Researcher: The target is an XRE family transcriptional regulator from Conexibacter: MREPSPYLSAFARTLRRQRRKQDLSQEALADASGVSAKHIGEIERENKEPGITTALRLVDGLEEPLGEFFTRVEDRLRGG

The starting antibody Fv, with heavy (HC) and light (LC) chains each numbered sequentially, is: VH: EVQLQESGPSLVKPSQTLSLTCSVTGDKKTGGSLSWIRKFPGNKLEYMGYISYKDEVDYHPSLKSRISITRDTSKNQHYLQLSSVTTEDTATYYCANYHTGYWGEGTLVTVSA VL: DIVLTQSPATLSVTPGDSVSLSCRASQSVFFTLHWYQQKSHESPRLLIKYADILASGIPSRFSGSGSGTDFTLSINSVETEDFGMYFCQQRFFGKSTFGGGTKLEIK

The two are predicted to dock like this:
Amino acid sequence: MREPSPYLSAFARTLRRQRRKQDLSQEALADASGVSAKHIGEIERENKEPGITTALRLVDGLEEPLGEFFTRVEDRLRGG
Amino acid sequence: EVQLQESGPSLVKPSQTLSLTCSVTGDKKTGGSLSWIRKFPGNKLEYMGYISYKDEVDYHPSLKSRISITRDTSKNQHYLQLSSVTTEDTATYYCANYHTGYWGEGTLVTVSA
Amino acid sequence: DIVLTQSPATLSVTPGDSVSLSCRASQSVFFTLHWYQQKSHESPRLLIKYADILASGIPSRFSGSGSGTDFTLSINSVETEDFGMYFCQQRFFGKSTFGGGTKLEIK
């Protein structure tokens, strides 16, 4: 089995953490982002890599500043 | 289902403070962020502001000196206060879930002497 | 501040016609442009999110297109229940603005 890339892992874990911190279900984030709940689940389980547009829609749906979100992603890449 | 319900007085006198409550009910997690929007006679919509899940607020610049948006998480309620109202503040007022874009039913507030 | 300009202000059509409604942003909003329908005495209903994604439960005769500054809502074969107001909204990290609306009315 192929391991997920460090980039996917960092993004997926940051996404899941920020979503749960806001008490958002995957379904609520789907409504907010226009990305299906199934696709969000696949991304968060590190089974599917999102394209750039999908990734940015997800971050916009979280209401997190884009720079702050990707700073968290960078932090995971360095330490994780 | 998540539901949003605005409540408050339907008639307010000029110079008074308009106070509205938005009650959030339902069984789905939809986050804690909420927006207030109003629709003027003539069908023009104006975003008034929002409050985030961290209680950070953003207000439309034209309202900044008169508006206050707060919430009480223990009651699942959000509050709008608009001070020093005039007849130009007559509108239907809505709360909307910021993340999902679902809107409440709206409540008409008339400002009249 | 981002200004959204909708045109035309009023569009008179016969059921069965196909129509396009325009929303133009004063600066790029990328894909963060959404469309709402509001019928008389109802709350706004989300039709299209992120320029071209059909919201749940919305008929396929509605579609959206555009990016950046120029956006279009299309209704293929207008039905009688489609008459009402249509608004575009941009929503970008806590700031939100609405267009002035297009009234779709029966000819």

Modeller: All structures and binding outcomes here are computed, not measured.

Researcher: Consider HC Tyr50 to His with LC Ile53 to Asp. The tyrosine rests against target Glu63, the isoleucine against target Gly34 and Arg57. Worth it?

Modeller: Probably not; binding is predicted to fall. No reliable pose emerges, and either mutation could be responsible.

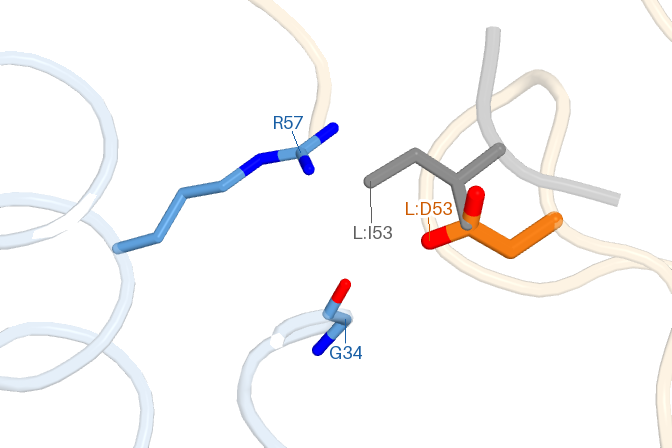
LC Ile53 to Asp near target Gly34 and Arg57, with the old side chain gray, the new one orange and target residues blue. These views use one predicted model apiece and draw its polar contacts as dashes; a bond that most other predictions lack is treated as absent in the text.

Researcher: HC Gly31, in CDR-H1, grazes target Gln22, Asp23 and Leu24. Verdict on Gly31 to Thr?

Modeller: Predicted to be detrimental. The placement becomes uncertain, perhaps because the loop needs glycine's small size or flexibility.

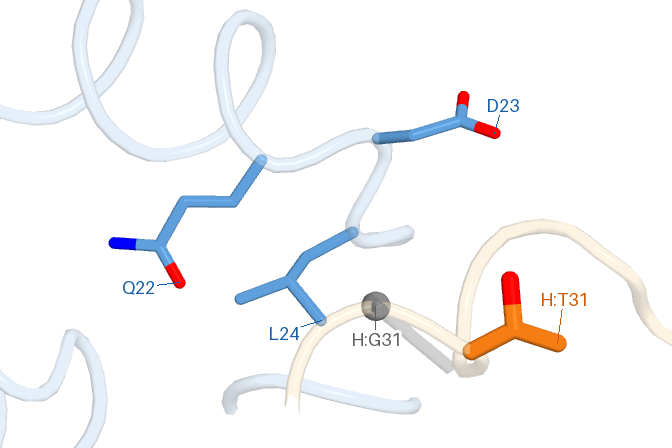
HC Gly31 to Thr near target Gln22, Asp23 and Leu24.

Researcher: Do HC Lys29 to Arg, HC His99 to Arg and LC Thr32 to Phe make a better binder? Lys29 salt-bridges target Asp23, His99 lies against target Leu24 and Ala32, and Thr32 brushes target Asp60.

Modeller: Yes, a far better one by prediction, and it becomes the incumbent. Arg99, in CDR-H3, keeps that packing, salt-bridges target Glu63, and hydrogen-bonds to target Gln22 and the Gly61 and Leu62 backbone. Phe32 presses on Asp60, while Arg29 loses the salt bridge. Arginine's reach and hydrogen-bond donors plausibly suit the oxygens around position 99, but no mutation is isolated.

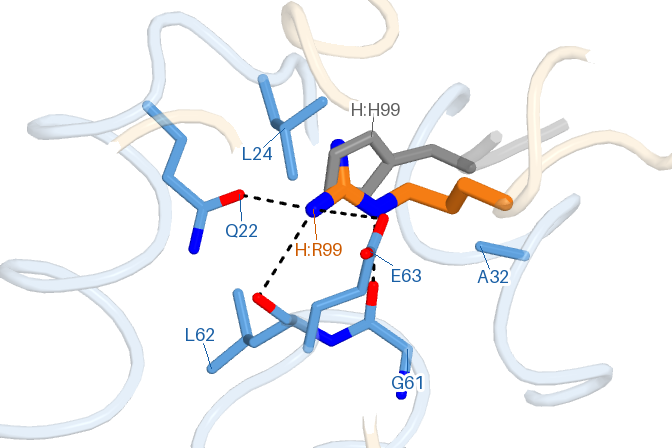
HC His99 to Arg among target Gln22, Leu24, Ala32, Gly61, Leu62 and Glu63.

Researcher: Would HC Gly31 to His, HC Tyr98 to Leu and LC Lys49 to Pro together outcompete the incumbent? Gly31 skims target Gln22 and Leu24, Tyr98 skims target Glu63, and framework Lys49 hydrogen-bonds to the target's Asp31 backbone.

Modeller: No, the variant is predicted to lose. His31 meets Leu24, but Leu98 and Pro49 make no lasting contact, and HC Arg99 lets go of Gln22 and Leu24. Those losses may outweigh the added packing.

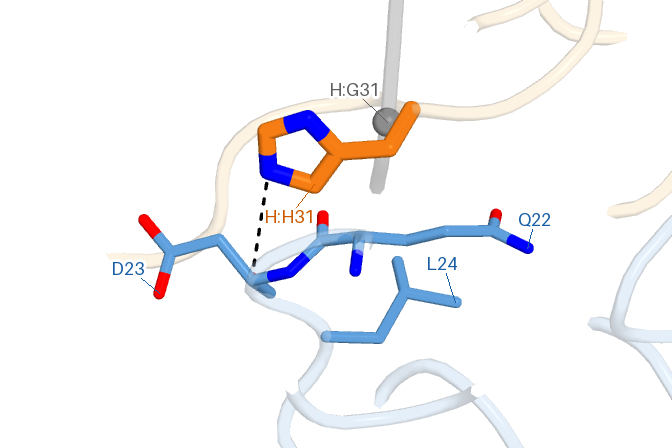
HC Gly31 to His near target Gln22, Asp23 and Leu24.

Researcher: What would you anticipate from LC Lys49 to Tyr alone, given that bond to target Asp31?

Modeller: Essentially no predicted change, so lysine stays. Tyrosine keeps the backbone bond and adds packing on target Gly34, suggesting the positive charge is dispensable.

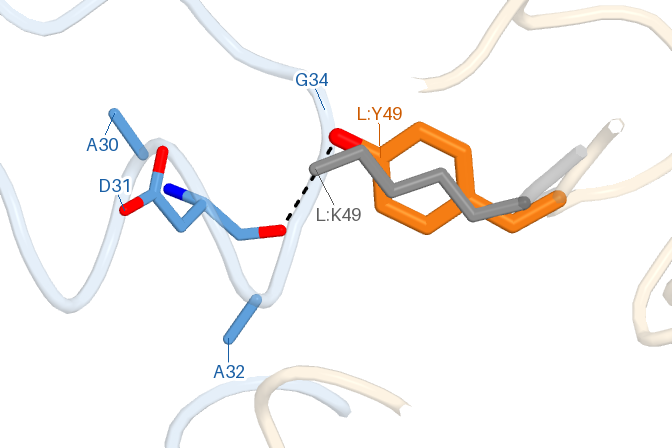
LC Lys49 to Tyr beside target Asp31 and Gly34.

Researcher: Is LC Ile53 to Glu worth it? That CDR-L2 isoleucine sits against target Gly34 and Arg57.

Modeller: Probably not; weaker binding is expected. Glutamate forms a salt bridge with Arg57 but gives up the packing, which seems to be worth more here.

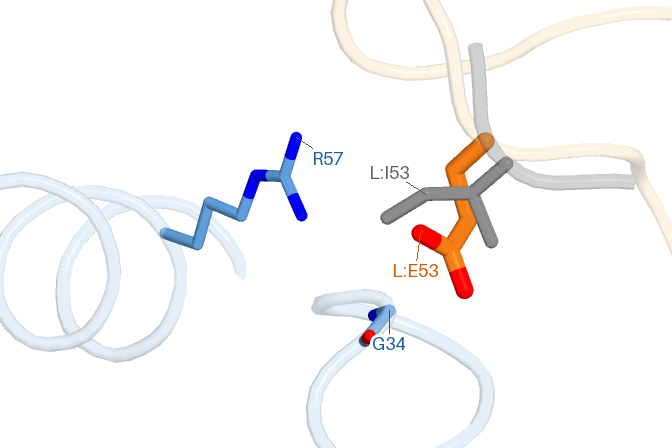
LC Ile53 to Glu beside target Gly34 and Arg57.

Researcher: Verdict on HC Thr30 to Leu with HC Arg99 to Tyr? Thr30 lightly touches target Leu24 and Ala28, and Arg99 holds its network around target Glu63.

Modeller: Strongly detrimental in the prediction, with no dependable pose. Tyrosine cannot form arginine's salt bridge, a likely cause, though Leu30 may contribute.

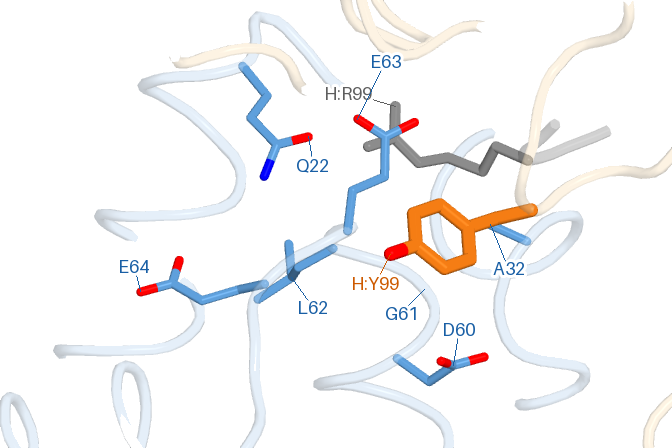
HC Arg99 to Tyr near target Gln22, Gly61, Leu62 and Glu63.

Researcher: Does HC Lys54 to Glu with LC Arg91 to Asn improve the binder? Lys54 pairs with target Glu68 but lies near target Arg72; Arg91 pairs with target Asp60.

Modeller: No, it is predicted to be far worse, and its position on the target is unresolved. Both mutations remove a partner for an acidic residue, and Glu54 might also repel Glu68.

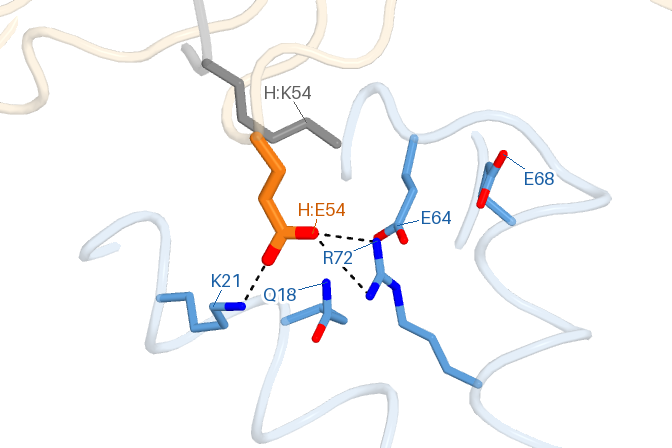
HC Lys54 to Glu near target Glu68 and Arg72.

Researcher: Would LC Phe32 to Pro, Lys49 to Tyr and Arg91 to Trp together beat the incumbent? Phe32 and Arg91 engage target Asp60, and Lys49 the target's Asp31 backbone.

Modeller: No, they are expected to lose badly, without a convincing pose. Tyr49 alone is tolerated, so suspicion falls on the mutations facing Asp60.

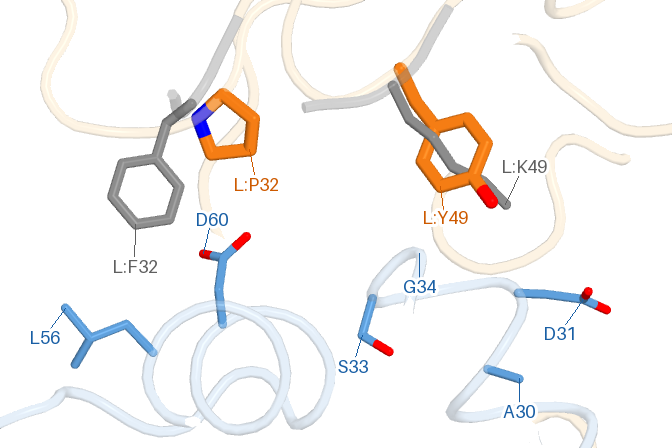
LC Lys49 to Tyr and Phe32 to Pro near target Asp31, Gly34 and Asp60.

Researcher: What do you anticipate from HC Thr100 to Leu, LC Phe32 to Glu and LC Ile53 to Arg? Thr100 grazes target Asp31, Phe32 leans on target Asp60, and Ile53 covers target Gly34 and Arg57.

Modeller: A steep predicted decline, with no trustworthy placement. Repulsion is plausible, since Glu32 would face Asp60 and Arg53 would face Arg57.

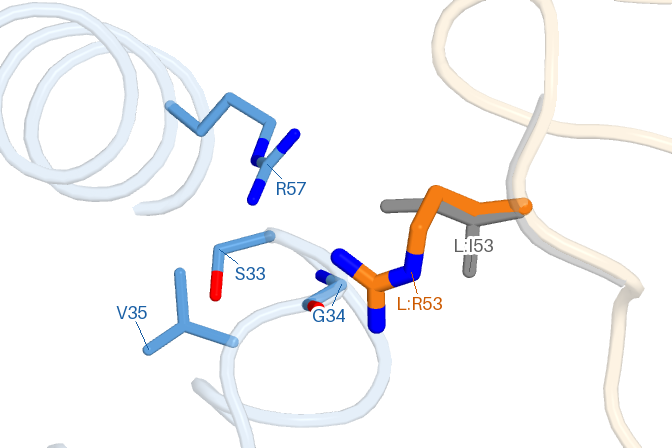
LC Ile53 to Arg, laid onto the earlier design's pose, near target Gly34 and Arg57.

Researcher: Is HC Tyr53 to Met with LC Tyr50 to Phe worth it? Tyr53 contacts target Gln22 and hydrogen-bonds to target Glu64. Tyr50 lies across target Ser33, Arg57 and Asp60, hydrogen-bonding to Asp60 and the target's Ala32 backbone.

Modeller: Probably not; modelled binding drops. Met53 packs against Gln22 and target Glu63, and Phe50 retains Ser33 and Arg57, but the tyrosines' hydrogen bonds vanish. Losing either hydroxyl could explain it.

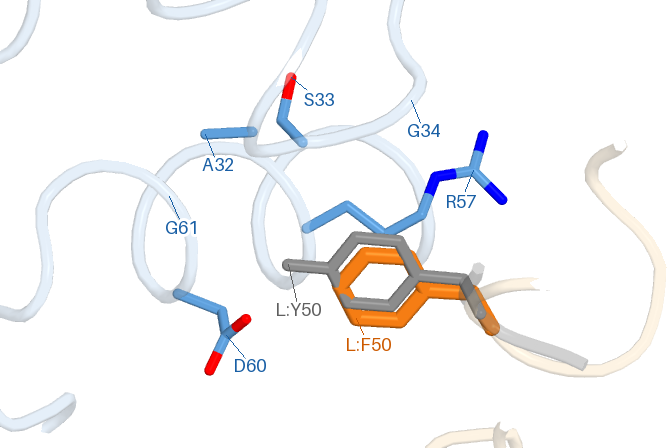
LC Tyr50 to Phe near target Ala32, Ser33, Arg57 and Asp60.

Researcher: Verdict on HC Tyr50 to Phe with HC Tyr98 to Arg? Both tyrosines only brush target Glu63 in the incumbent.

Modeller: Predicted to be beneficial, and both carry forward. Arg98 salt-bridges target Asp60, while Phe50 has no persistent contact. The new charge pair is the likelier explanation, although neither mutation appears alone.

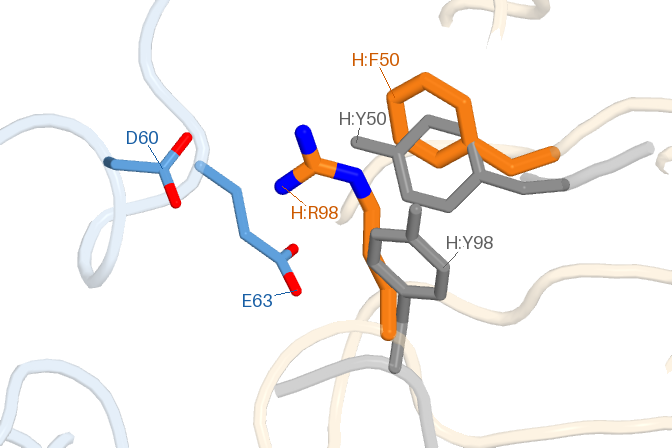
HC Tyr98 to Arg and Tyr50 to Phe near target Asp60 and Glu63.

Researcher: Does LC Ile53 to Ala, at the contact with target Gly34 and Arg57, make a better binder?

Modeller: No, a worse one by prediction. Alanine hardly reaches either residue, and LC Lys49 loses a salt bridge it makes with target Asp31 in the incumbent. Taken with the glutamate result, this suggests the site needs nonpolar bulk.

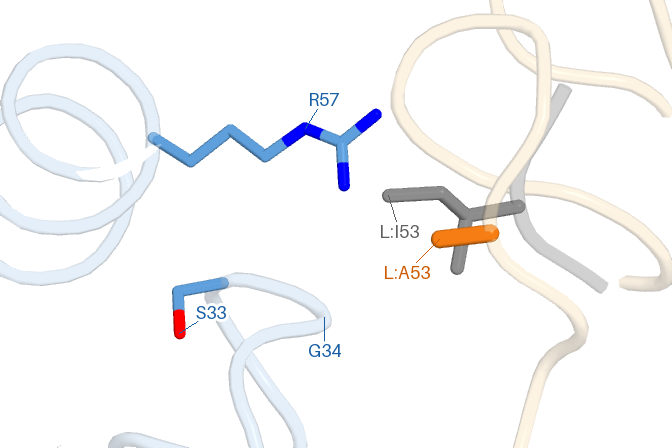
LC Ile53 to Ala beside target Ser33, Gly34 and Arg57.

Researcher: HC Gly101, in CDR-H3, makes no stable contact with the target. Would Gly101 to Tyr outcompete the incumbent?

Modeller: Yes, it is predicted to, and it takes over. Tyrosine settles against target Ala32 and hydrogen-bonds to its backbone, while HC Tyr53 gains a bond to target Gln22. These apparently outweigh losing the LC Lys49 salt bridge and LC Phe93's contact with target Leu66.

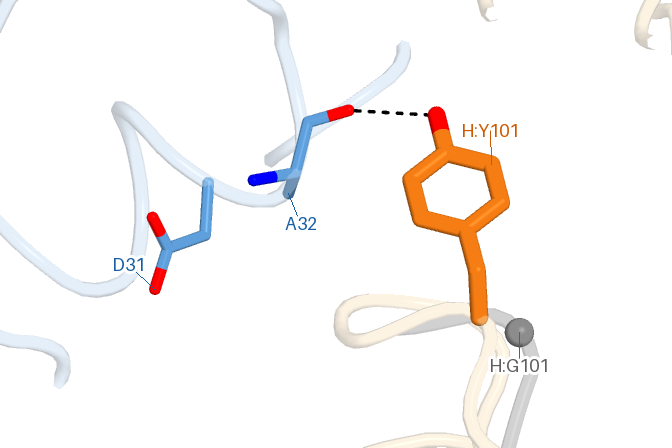
HC Gly101 to Tyr beside target Asp31 and Ala32.

Researcher: What would you anticipate from HC Ser33 to Pro, HC Arg99 to Gly and LC Arg91 to Ile? Ser33 and Arg99 both bond to target Glu63, and Arg91 now just grazes target Asp60.

Modeller: A large predicted decline, with no settled pose. Proline lacks serine's hydroxyl and backbone NH, and glycine has no side chain, so Glu63 probably loses both partners. Ile91's share is unclear.

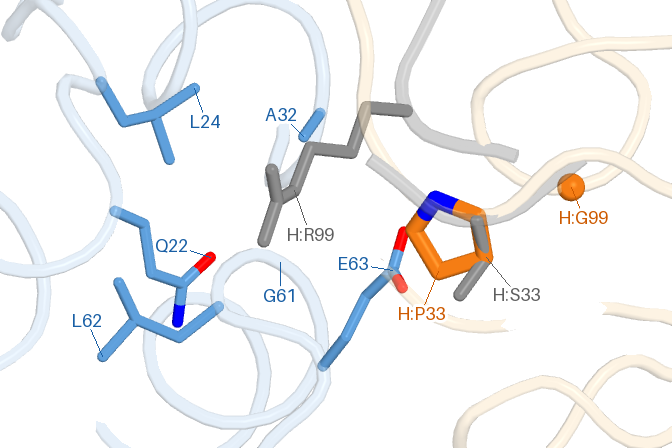
HC Arg99 to Gly and Ser33 to Pro, laid onto the earlier design's pose, near target Gln22, Leu62 and Glu63.

Researcher: Is HC Tyr53 to Met worth it alone? The tyrosine hydrogen-bonds to target Gln22 and Glu64 and rests on target Glu63.

Modeller: Not for binding; little change is expected, and tyrosine stays. Methionine only skims Gln22, and HC Arg99 loses its Glu63 salt bridge, so the contacts don't explain the tie. It does hint that LC Phe50 caused the earlier paired decline, though the backgrounds differ.

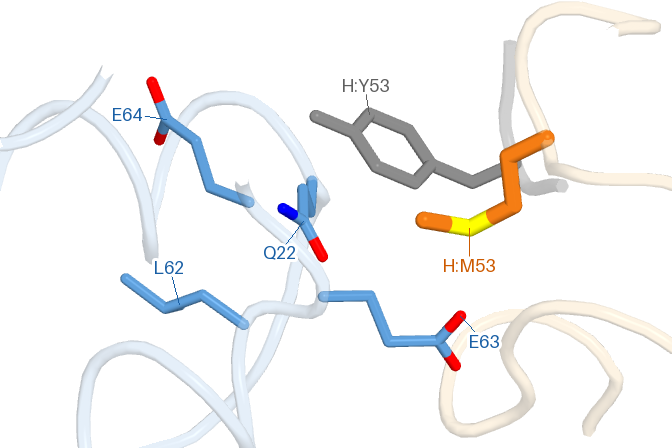
HC Tyr53 to Met near target Gln22, Glu63 and Glu64.

Researcher: Which design is best overall?

Modeller: The one carrying HC Arg29, Phe50, Arg98, Arg99 and Tyr101 with LC Phe32. It has a confidently modelled interface and is predicted to bind far better than the start: VH: EVQLQESGPSLVKPSQTLSLTCSVTGDKRTGGSLSWIRKFPGNKLEYMGFISYKDEVDYHPSLKSRISITRDTSKNQHYLQLSSVTTEDTATYYCANRRTYYWGEGTLVTVSA VL: DIVLTQSPATLSVTPGDSVSLSCRASQSVFFFLHWYQQKSHESPRLLIKYADILASGIPSRFSGSGSGTDFTLSINSVETEDFGMYFCQQRFFGKSTFGGGTKLEIK

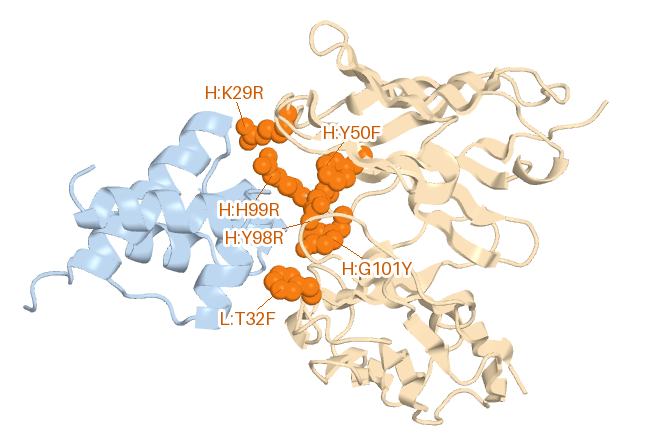
The whole final complex, with the target pale blue, the binder pale orange and side chains that differ from the start as orange spheres.

Researcher: What does this target want from a binder?

Modeller: The predictions favor positive charge and hydrogen-bond donors facing target Asp60 and Glu63: arginines at HC 98 and 99, serine at HC 33 and tyrosine at LC 50. They also favor HC Tyr101 on target Ala32, nonpolar LC Ile53 over target Gly34 and Arg57, and phenylalanines at LC 31, 32 and 93 against target Thr53, Asp60 and Pro65, respectively. LC 49 accepts tyrosine and HC 53 methionine.

They argue against enlarging HC Gly31 and against shrinking or charging LC Ile53, even to gain a salt bridge. On evidence from combined mutations only, they also discourage replacing HC Arg99, removing the LC Tyr50 hydroxyl, or putting acidic side chains where basic or aromatic ones now face target Asp60 and Glu68.